# Reviewing a minibinder against a DUF1064 domain-containing protein

The starting design was an 89-residue helical minibinder that lay with its second and third helices against a DUF1064 domain-containing protein from Pseudomonadota.

Target sequence: MSKMLRWTPEQLAAHQARQPKPAAPAAPSKADRAAAVLRRNQAKGRLPRGTMNKTEGRYAVYLDQQKLAGAVLWWNFEGIKLMLAPNTSITVDFAVMPGTGILEMRDVKGAKAMVTDDARAKMKVAAALYPFVFKFVYPAGKGSDGWIEEEI

Starting binder sequence: MSEEERIEEIRRKAEEIRRELRELQREVEEGEGDLEELLMRIDALSRQAALLLQEAEDLPEELRRELVELAEELAEFAFRILMKIQAAQ

Folding the sequences together gives this model.
Amino acid sequence: MSKMLRWTPEQLAAHQARQPKPAAPAAPSKADRAAAVLRRNQAKGRLPRGTMNKTEGRYAVYLDQQKLAGAVLWWNFEGIKLMLAPNTSITVDFAVMPGTGILEMRDVKGAKAMVTDDARAKMKVAAALYPFVFKFVYPAGKGSDGWIEEEI
Amino acid sequence: MSEEERIEEIRRKAEEIRRELRELQREVEEGEGDLEELLMRIDALSRQAALLLQEAEDLPEELRRELVELAEELAEFAFRILMKIQAAQ
């Protein structure tokens, strides 16, 4: 994918100089910002939505733990439909920003067996069309509370 | 390079990323450009912000907090672009 800049450096500089800077708001504490993010997500129904199945719910708890540990910077649950070709798409429910800064689209499955050949083929096409990392995620197995991430 | 010089350089680069983010936000608001091209541009900014976070690993927490907030903003904006692409389908 080529990067396309619509502006010359001079045009960009002139445009930026015309933009009024917003008034600097009072800086909230780190705790206040974290609480605001949680309230915003809860108010919009993003985290405890009725469409999240049991496996997805457990993964969301894991992501919150990873966010507290600093390994995940941001995450969201909302089905995102990505077109691959006419009348062909995938829907991926988790968007995760890890410390790499590369947005990941993670599709959570209840078991490895649920990752079908068709699902793999579609995810390979998605990975070629979009700039994100695409992963299947499933529980590590009986006797483990871990997760397997299968990167495409 | 001194610690102060490293902090100043990282803040300068972060401000450049913020300027480009503001331009992308304006382009989306005004309906300019191709949403998929804008997505590629925001992805590039996210990668730049992540590199700054790596460079700031041993620097003061205040700088690191600023960079995390920038990375979160970029992620939220990328997600908003994805929602717009989905809505246009």
């Amino acid at each position: 994918m080529s990067k396309m800049l619509r502006w010359t450096p001079e045009q960009l500089a002139a445009h930026q100089a015309r933009q009024p800077k917003p008034a600097a708001p009072a800086a909230p504490s780190k705790a206040d910002r974290a609480a605001a993010v949680l309230r915003r997500n809860q108010a919009k129904g993003r985290l405890p939505r009725g469409t999240m199945n049991k496996t997805e719910g457990r993964y969301a708890v894991y992501l919150d733990q990873q966010k507290l540990a600093g390994a995940v910077l941001w995450w969201n649950f909302e089905g995102i439909k990505l077109m691959l070709a006419p009348n062909t798409s995938i829907t991926v429910d988790f968007a995760v920003m890890p410390g790499t800064g590369i947005l990941e689209m993670r599709d959570v499955k209840g078991a490895k067996a649920m990752v079908t050949d068709d699902a793999r083929a579609k995810m390979k096409v998605a990975a070629a069309l979009y700039p994100f990392v695409f992963k299947f995620v499933y529980p590590a197995g009986k006797g483990s509370d871990g997760w397997i991430e299968e990167e495409i | 390079m001194s610690e102060e010089e490293r902090i100043e350089e990282i803040r300068r680069k972060a401000e450049e990323i913020r300027r480009e983010l503001r331009e992308l936000q304006r382009e989306v608001e005004e309906g300019e450009g191709d949403l998929e091209e804008l997505l590629m541009r925001i992805d590039a900014l996210s990668r730049q912000a992540a590199l700054l976070l790596q460079e700031a690993e041993d620097l003061p927490e205040e700088l690191r907090r600023e960079l995390v907030e920038l990375a979160e903003e970029l992620a939220e904006f990328a997600f908003r672009i994805l929602m717009k692409i989905q809505a246009a389908q």

On helix 2, binder L39, M40, R47 and A50 met target loops around P131, F132, I102 and T100, while L53 touched target L73. On helix 3, binder A75, E76 and F79 gathered around target W74, on a strand. Further along, binder L82 met target F132, binder M83 lay against target E78 and I80, and binder Q86 hydrogen-bonded to the backbone of target K81.

All structures and binding outcomes here were computed, and none was measured. Each step was built on the running best and compared with it.

## 1. Position 89

The first substitution was Q to M at position 89, the binder's last residue, which had rested against target M83. The predicted result was a loss of binding. Methionine kept that contact, but the pose shifted: binder V68 reached target L73, and binder M83 left target I80. A more hydrophobic terminus apparently offered too little to offset the rearrangement.

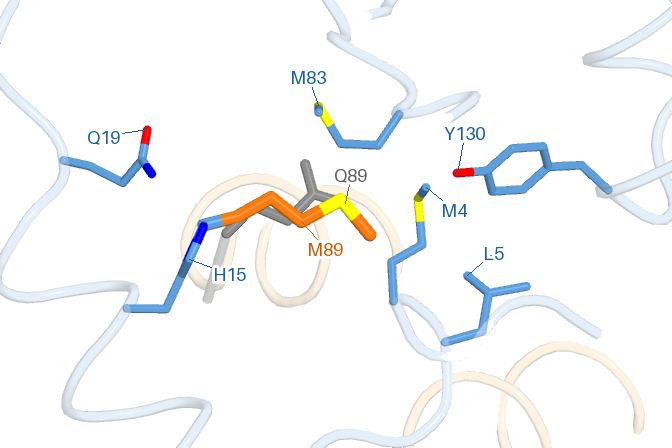
Q to M at position 89 near target M4, L5 and M83, with the old binder overlaid on the new pose (old side chain gray, new one orange, target residues blue). In every panel, a dashed line is a polar contact in that particular model; the description keeps to bonds found in a majority of the models.

## 2. Positions 23, 65 and 76

This step combined E to R at position 23, R to K at position 65 and E to D at position 76. Only E76 had made steady contact, against target W74. The variant's modelled hold was far weaker, and no reliable placement emerged. The shorter aspartate may have covered the tryptophan ring poorly, but the three substitutions could not be separated.

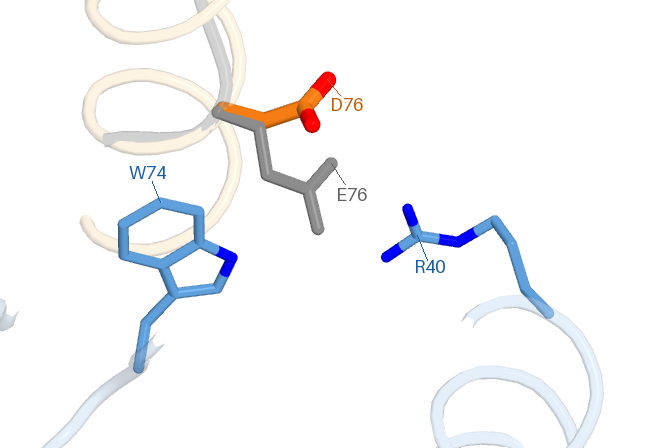
E to D at position 76 near target R40 and W74, with the variant overlaid on the earlier pose.

## 3. Position 40

Next came M to P at position 40, where methionine had touched target P131. Predicted binding was sharply down, with no dependable pose. Proline lacks the backbone hydrogen that a helix needs for its hydrogen bonds, so it probably distorted helix 2 besides removing a long hydrophobic side chain.

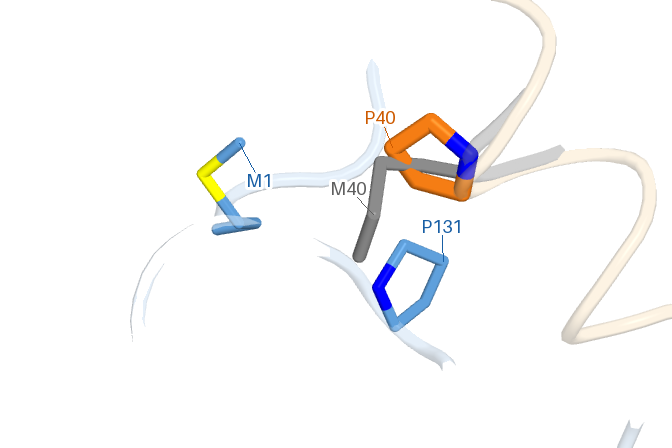
M to P at position 40 near target M1 and P131, with the variant overlaid on the earlier pose.

## 4. Positions 37, 65 and 82

The substitutions were E to K at position 37, R to A at position 65 and L to F at position 82. Of these, only binder L82 had consistently touched the target, at F132. Computed recognition was poorer than in the running best. Phenylalanine still met target F132, but in a different pose, and K37 and A65 made no lasting contact. The ring may have fitted less well, though any of the three could have contributed.

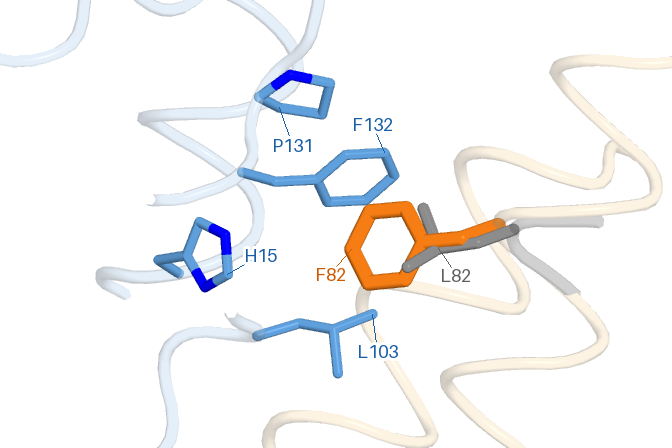
L to F at position 82 near target L103, P131 and F132, with the old binder overlaid on the new pose.

## 5. Position 82

L to M at position 82 replaced the same leucine beside target F132, this time alone. It seemed to hurt predicted binding. Methionine reached target I80, L103 and M105 as well as F132, yet the pose moved and binder A50 lost target T100. Together with step 4, this suggested that leucine's compact, branched shape suited the site better than a longer or bulkier group.

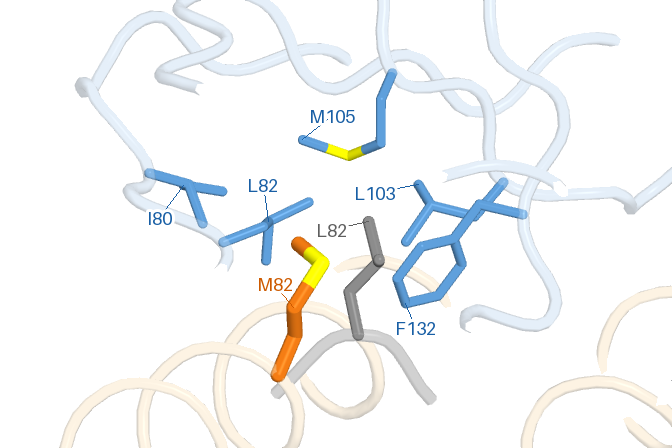
L to M at position 82 among target I80, L82, L103, M105 and F132.

## 6. Position 83

M to I at position 83 altered the binder residue lying against target E78 and I80. The prediction was essentially no change in binding. Isoleucine only grazed those two residues in a shifted pose, suggesting that methionine's close hydrophobic contact had contributed little.

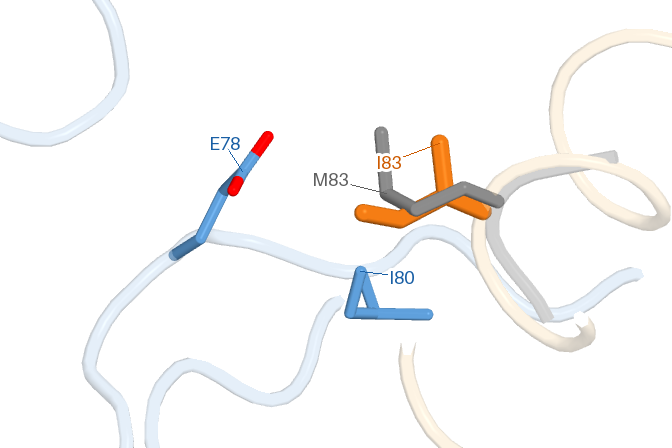
M to I at position 83 beside target E78 and I80.

## 7. Positions 22, 34 and 83

This step joined R to E at position 22, D to P at position 34 and M to K at position 83. The first two sites had lacked stable contacts, while binder M83 had touched target E78 and I80. The modelled hold was much stronger, and all three substitutions were carried forward.

The pose shifted and K83 formed a salt bridge with target E78, while E22 and P34 stayed out of steady contact. Lysine can lay its carbon chain along a glutamate while pairing with its charge. That was a plausible source of the gain, although no variant isolated it.

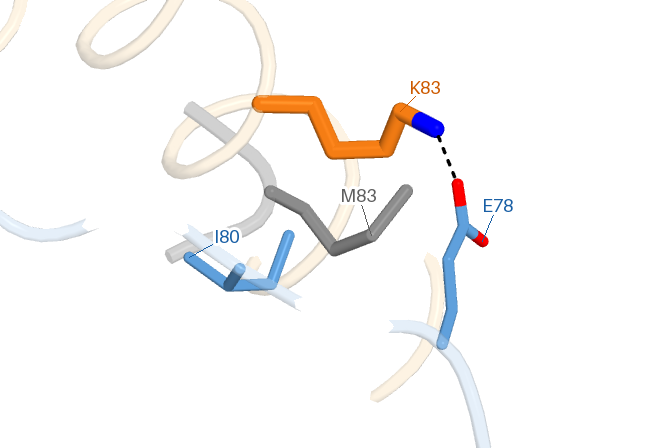
M to K at position 83 beside target E78 and I80.

## 8. Position 76

E to L at position 76 put a hydrophobic residue where glutamate had leaned on target W74. Predicted binding fell steeply, and the binder could not be placed with confidence. Aspartate, in step 2, had kept the charge but shortened the chain, whereas leucine removed the charge. The site may have needed both reach and a polar tip.

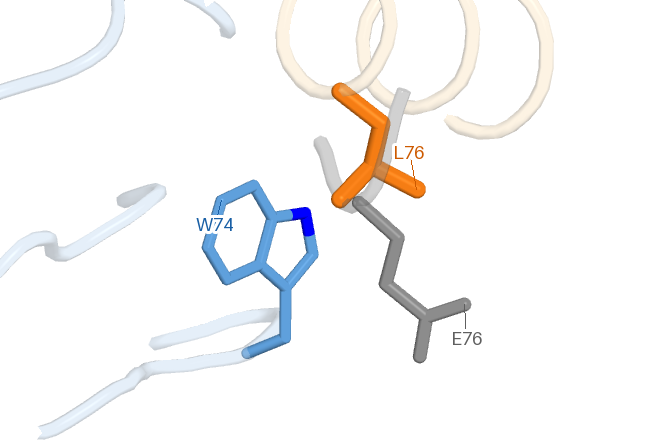
E to L at position 76 beside target W74.

## 9. Position 88

A to L at position 88 enlarged a residue at the end of helix 3 that had no persistent target contact. Computed recognition was poorer than in the running best. Leucine found no partner either, the pose moved, and binder S46 lost its contact with target G101. The added bulk seemingly brought nothing to compensate.

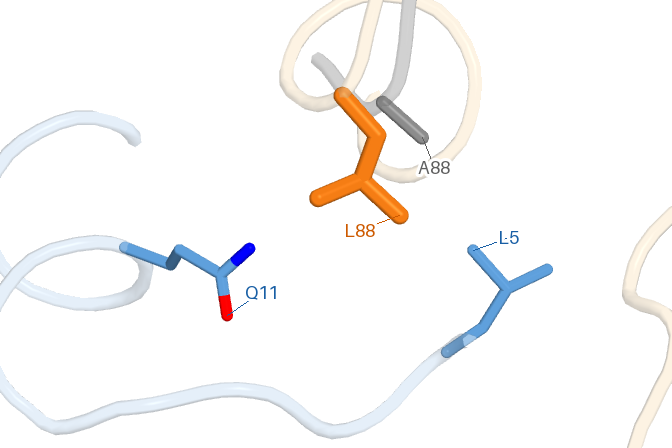
A to L at position 88 near target L5 and Q11, with the old binder overlaid on the new pose.

## 10. Position 75

A to N at position 75 replaced an alanine nestled against target W74 and M97. It appeared to hurt predicted binding badly, leaving no trustworthy pose. Asparagine is larger and needs hydrogen-bond partners, so it probably crowded a snug, nonpolar spot.

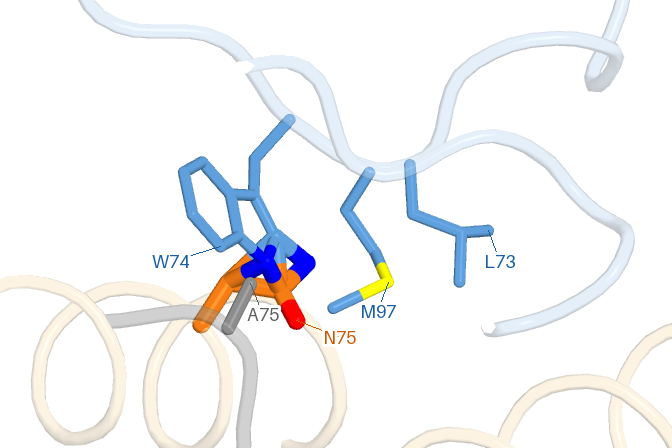
A to N at position 75 beside target L73, W74 and M97.

## 11. Position 77

F to L at position 77 changed a helix 3 residue that had not steadily touched the target. The predicted result was an improvement in binding, and L77 joined the running best. Leucine made no regular contact either, so the interface did not explain the gain. Better packing within the binder was one possibility.

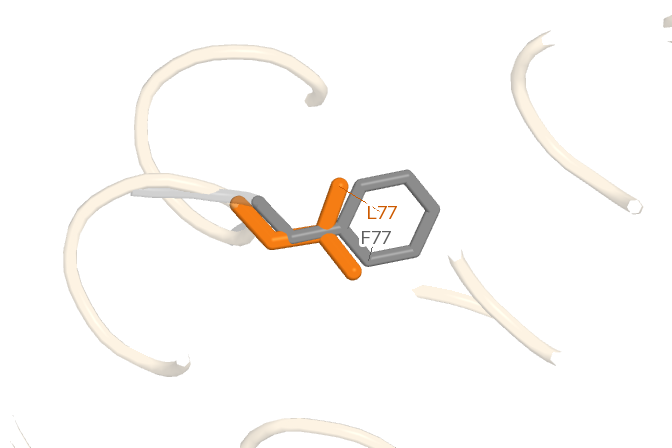
F to L at position 77, with no target residue close enough to be drawn.

## 12. Positions 76, 86 and 89

This step combined E to L at position 76, Q to R at position 86 and Q to M at position 89. E76 had touched target W74, Q86 had hydrogen-bonded to the backbone of target K81, and Q89 had met target M4 and M83. The modelled hold was far weaker, without a credible pose. L76 alone had done similar damage and M89 had also fared poorly, so the effect of R86 remained unknown.

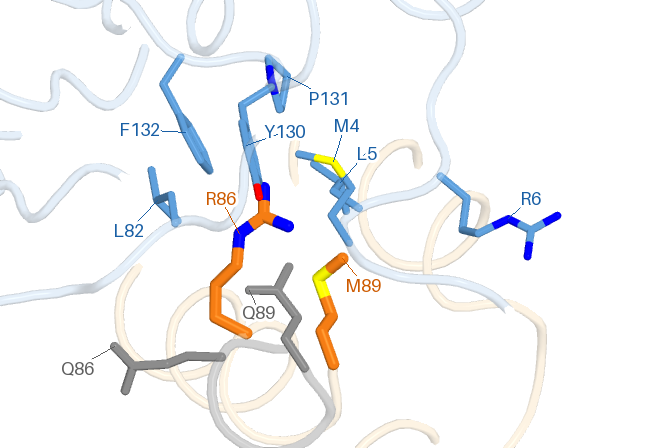
Q to R at position 86 and Q to M at position 89 near target M4, L5, Y130 and F132, with the variant overlaid on the earlier pose.

## 13. Position 50

A to G at position 50 removed a methyl group that had touched target P22 and T100. Predicted binding was up, and G50 was kept. Glycine only brushed target G99, T100 and G101, and binder Q54 lost its contact with target P22. Glycine usually destabilizes a helix, but here it may have given the target's glycine-rich loop room to settle.

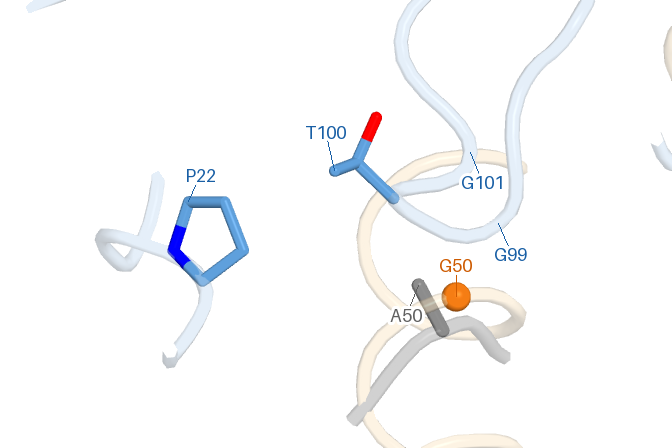
A to G at position 50 beside target P22, G99, T100 and G101.

## 14. Positions 44, 47 and 57

The substitutions were A to S at position 44, R to W at position 47 and E to W at position 57. A44 had grazed target H15 and Q19, and E57 had grazed target A26 and A27. R47 had lain against target Q19 and I102 and hydrogen-bonded to the backbone of P131.

Computed recognition was far poorer than in the running best, and no convincing pose was found. Losing arginine's reach and hydrogen bond was a likely cause, though the other substitutions may have shared the blame.

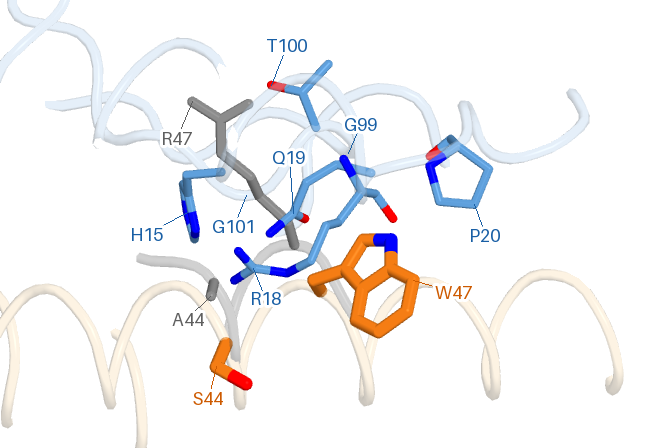
R to W at position 47 and A to S at position 44 near target H15, Q19, P20 and T100.

## 15. Position 34

P to E at position 34 returned an acidic residue to a binder loop site with no steady target contact. It looked about neutral for predicted binding, so proline stayed. Glutamate gained no partner, and binder E36 lost its contact with target L5. This suggested that proline had not been essential to the gain in step 7.

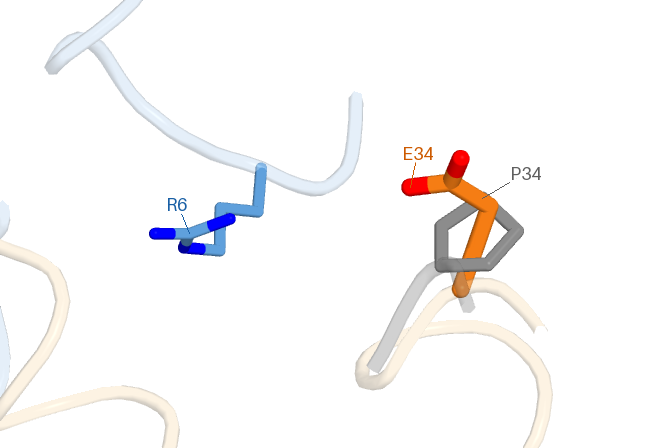
P to E at position 34 near target R6.

## 16. Position 43

D to T at position 43 replaced an aspartate that had touched and hydrogen-bonded to target H15. Predicted binding was essentially unchanged, and aspartate was retained. In a shifted pose, threonine lightly touched target W7, P131 and F132. Binder K83 gained closer contact with target E78, while binder E36, M40 and S46 lost contacts with target W7, H15 and M97, respectively. The H15 hydrogen bond thus appeared dispensable.

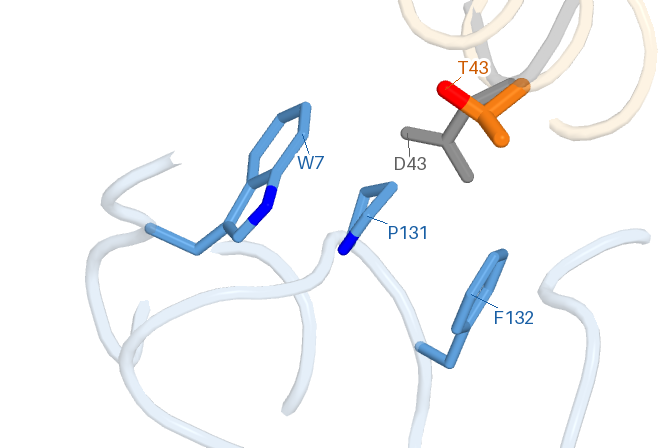
D to T at position 43 near target W7, P131 and F132, with the old binder overlaid on the new pose.

## The best design and what the target favors

The best design came from step 13 and carried E22, P34, G50, L77 and K83. It had a confidently modelled interface and far better predicted binding than the start.

Final binder sequence: MSEEERIEEIRRKAEEIRRELEELQREVEEGEGPLEELLMRIDALSRQAGLLLQEAEDLPEELRRELVELAEELAELAFRILKKIQAAQ

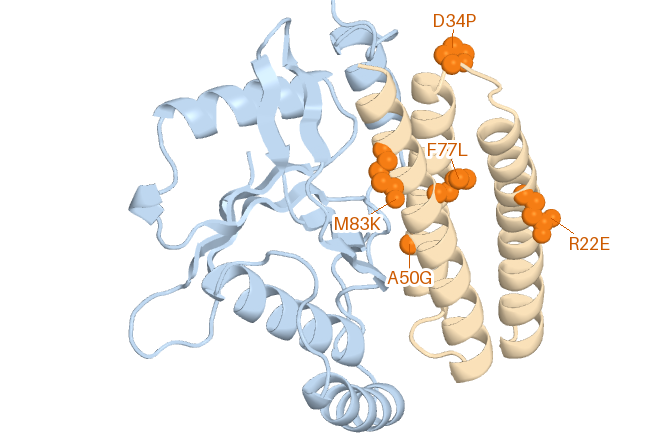
The whole final complex, with the target pale blue, the binder pale orange and the side chains that differ from the start as orange spheres.

On helix 3, the predictions favored a small nonpolar residue at binder position 75 and glutamate at 76, both against target W74. Beside them, binder F79, never varied, spanned target W74, N76, E78, I80 and A95. Leucine was preferred at binder position 82, against target F132, and at 77, away from the interface. Lysine at 83 complemented target E78, though its benefit was seen only in combination. Binder Q86 bonded to the backbone of target K81, while binder R64 and E72 formed untested salt bridges with target D32 and K67.

On helix 2, the predictions favored glycine at position 50, facing the target's G99 to G101 loop, and supported keeping M40 against target W7, L12 and H15 and R47 within reach of the P131 backbone. Positions 34 and 43 each tolerated an alternative.

The predictions argued against proline at binder position 40, a larger polar residue at 75, leucine at 76, methionine at 82 and greater hydrophobicity at 88 or 89. Overall, they favored close fit and well-placed charge over added hydrophobic bulk.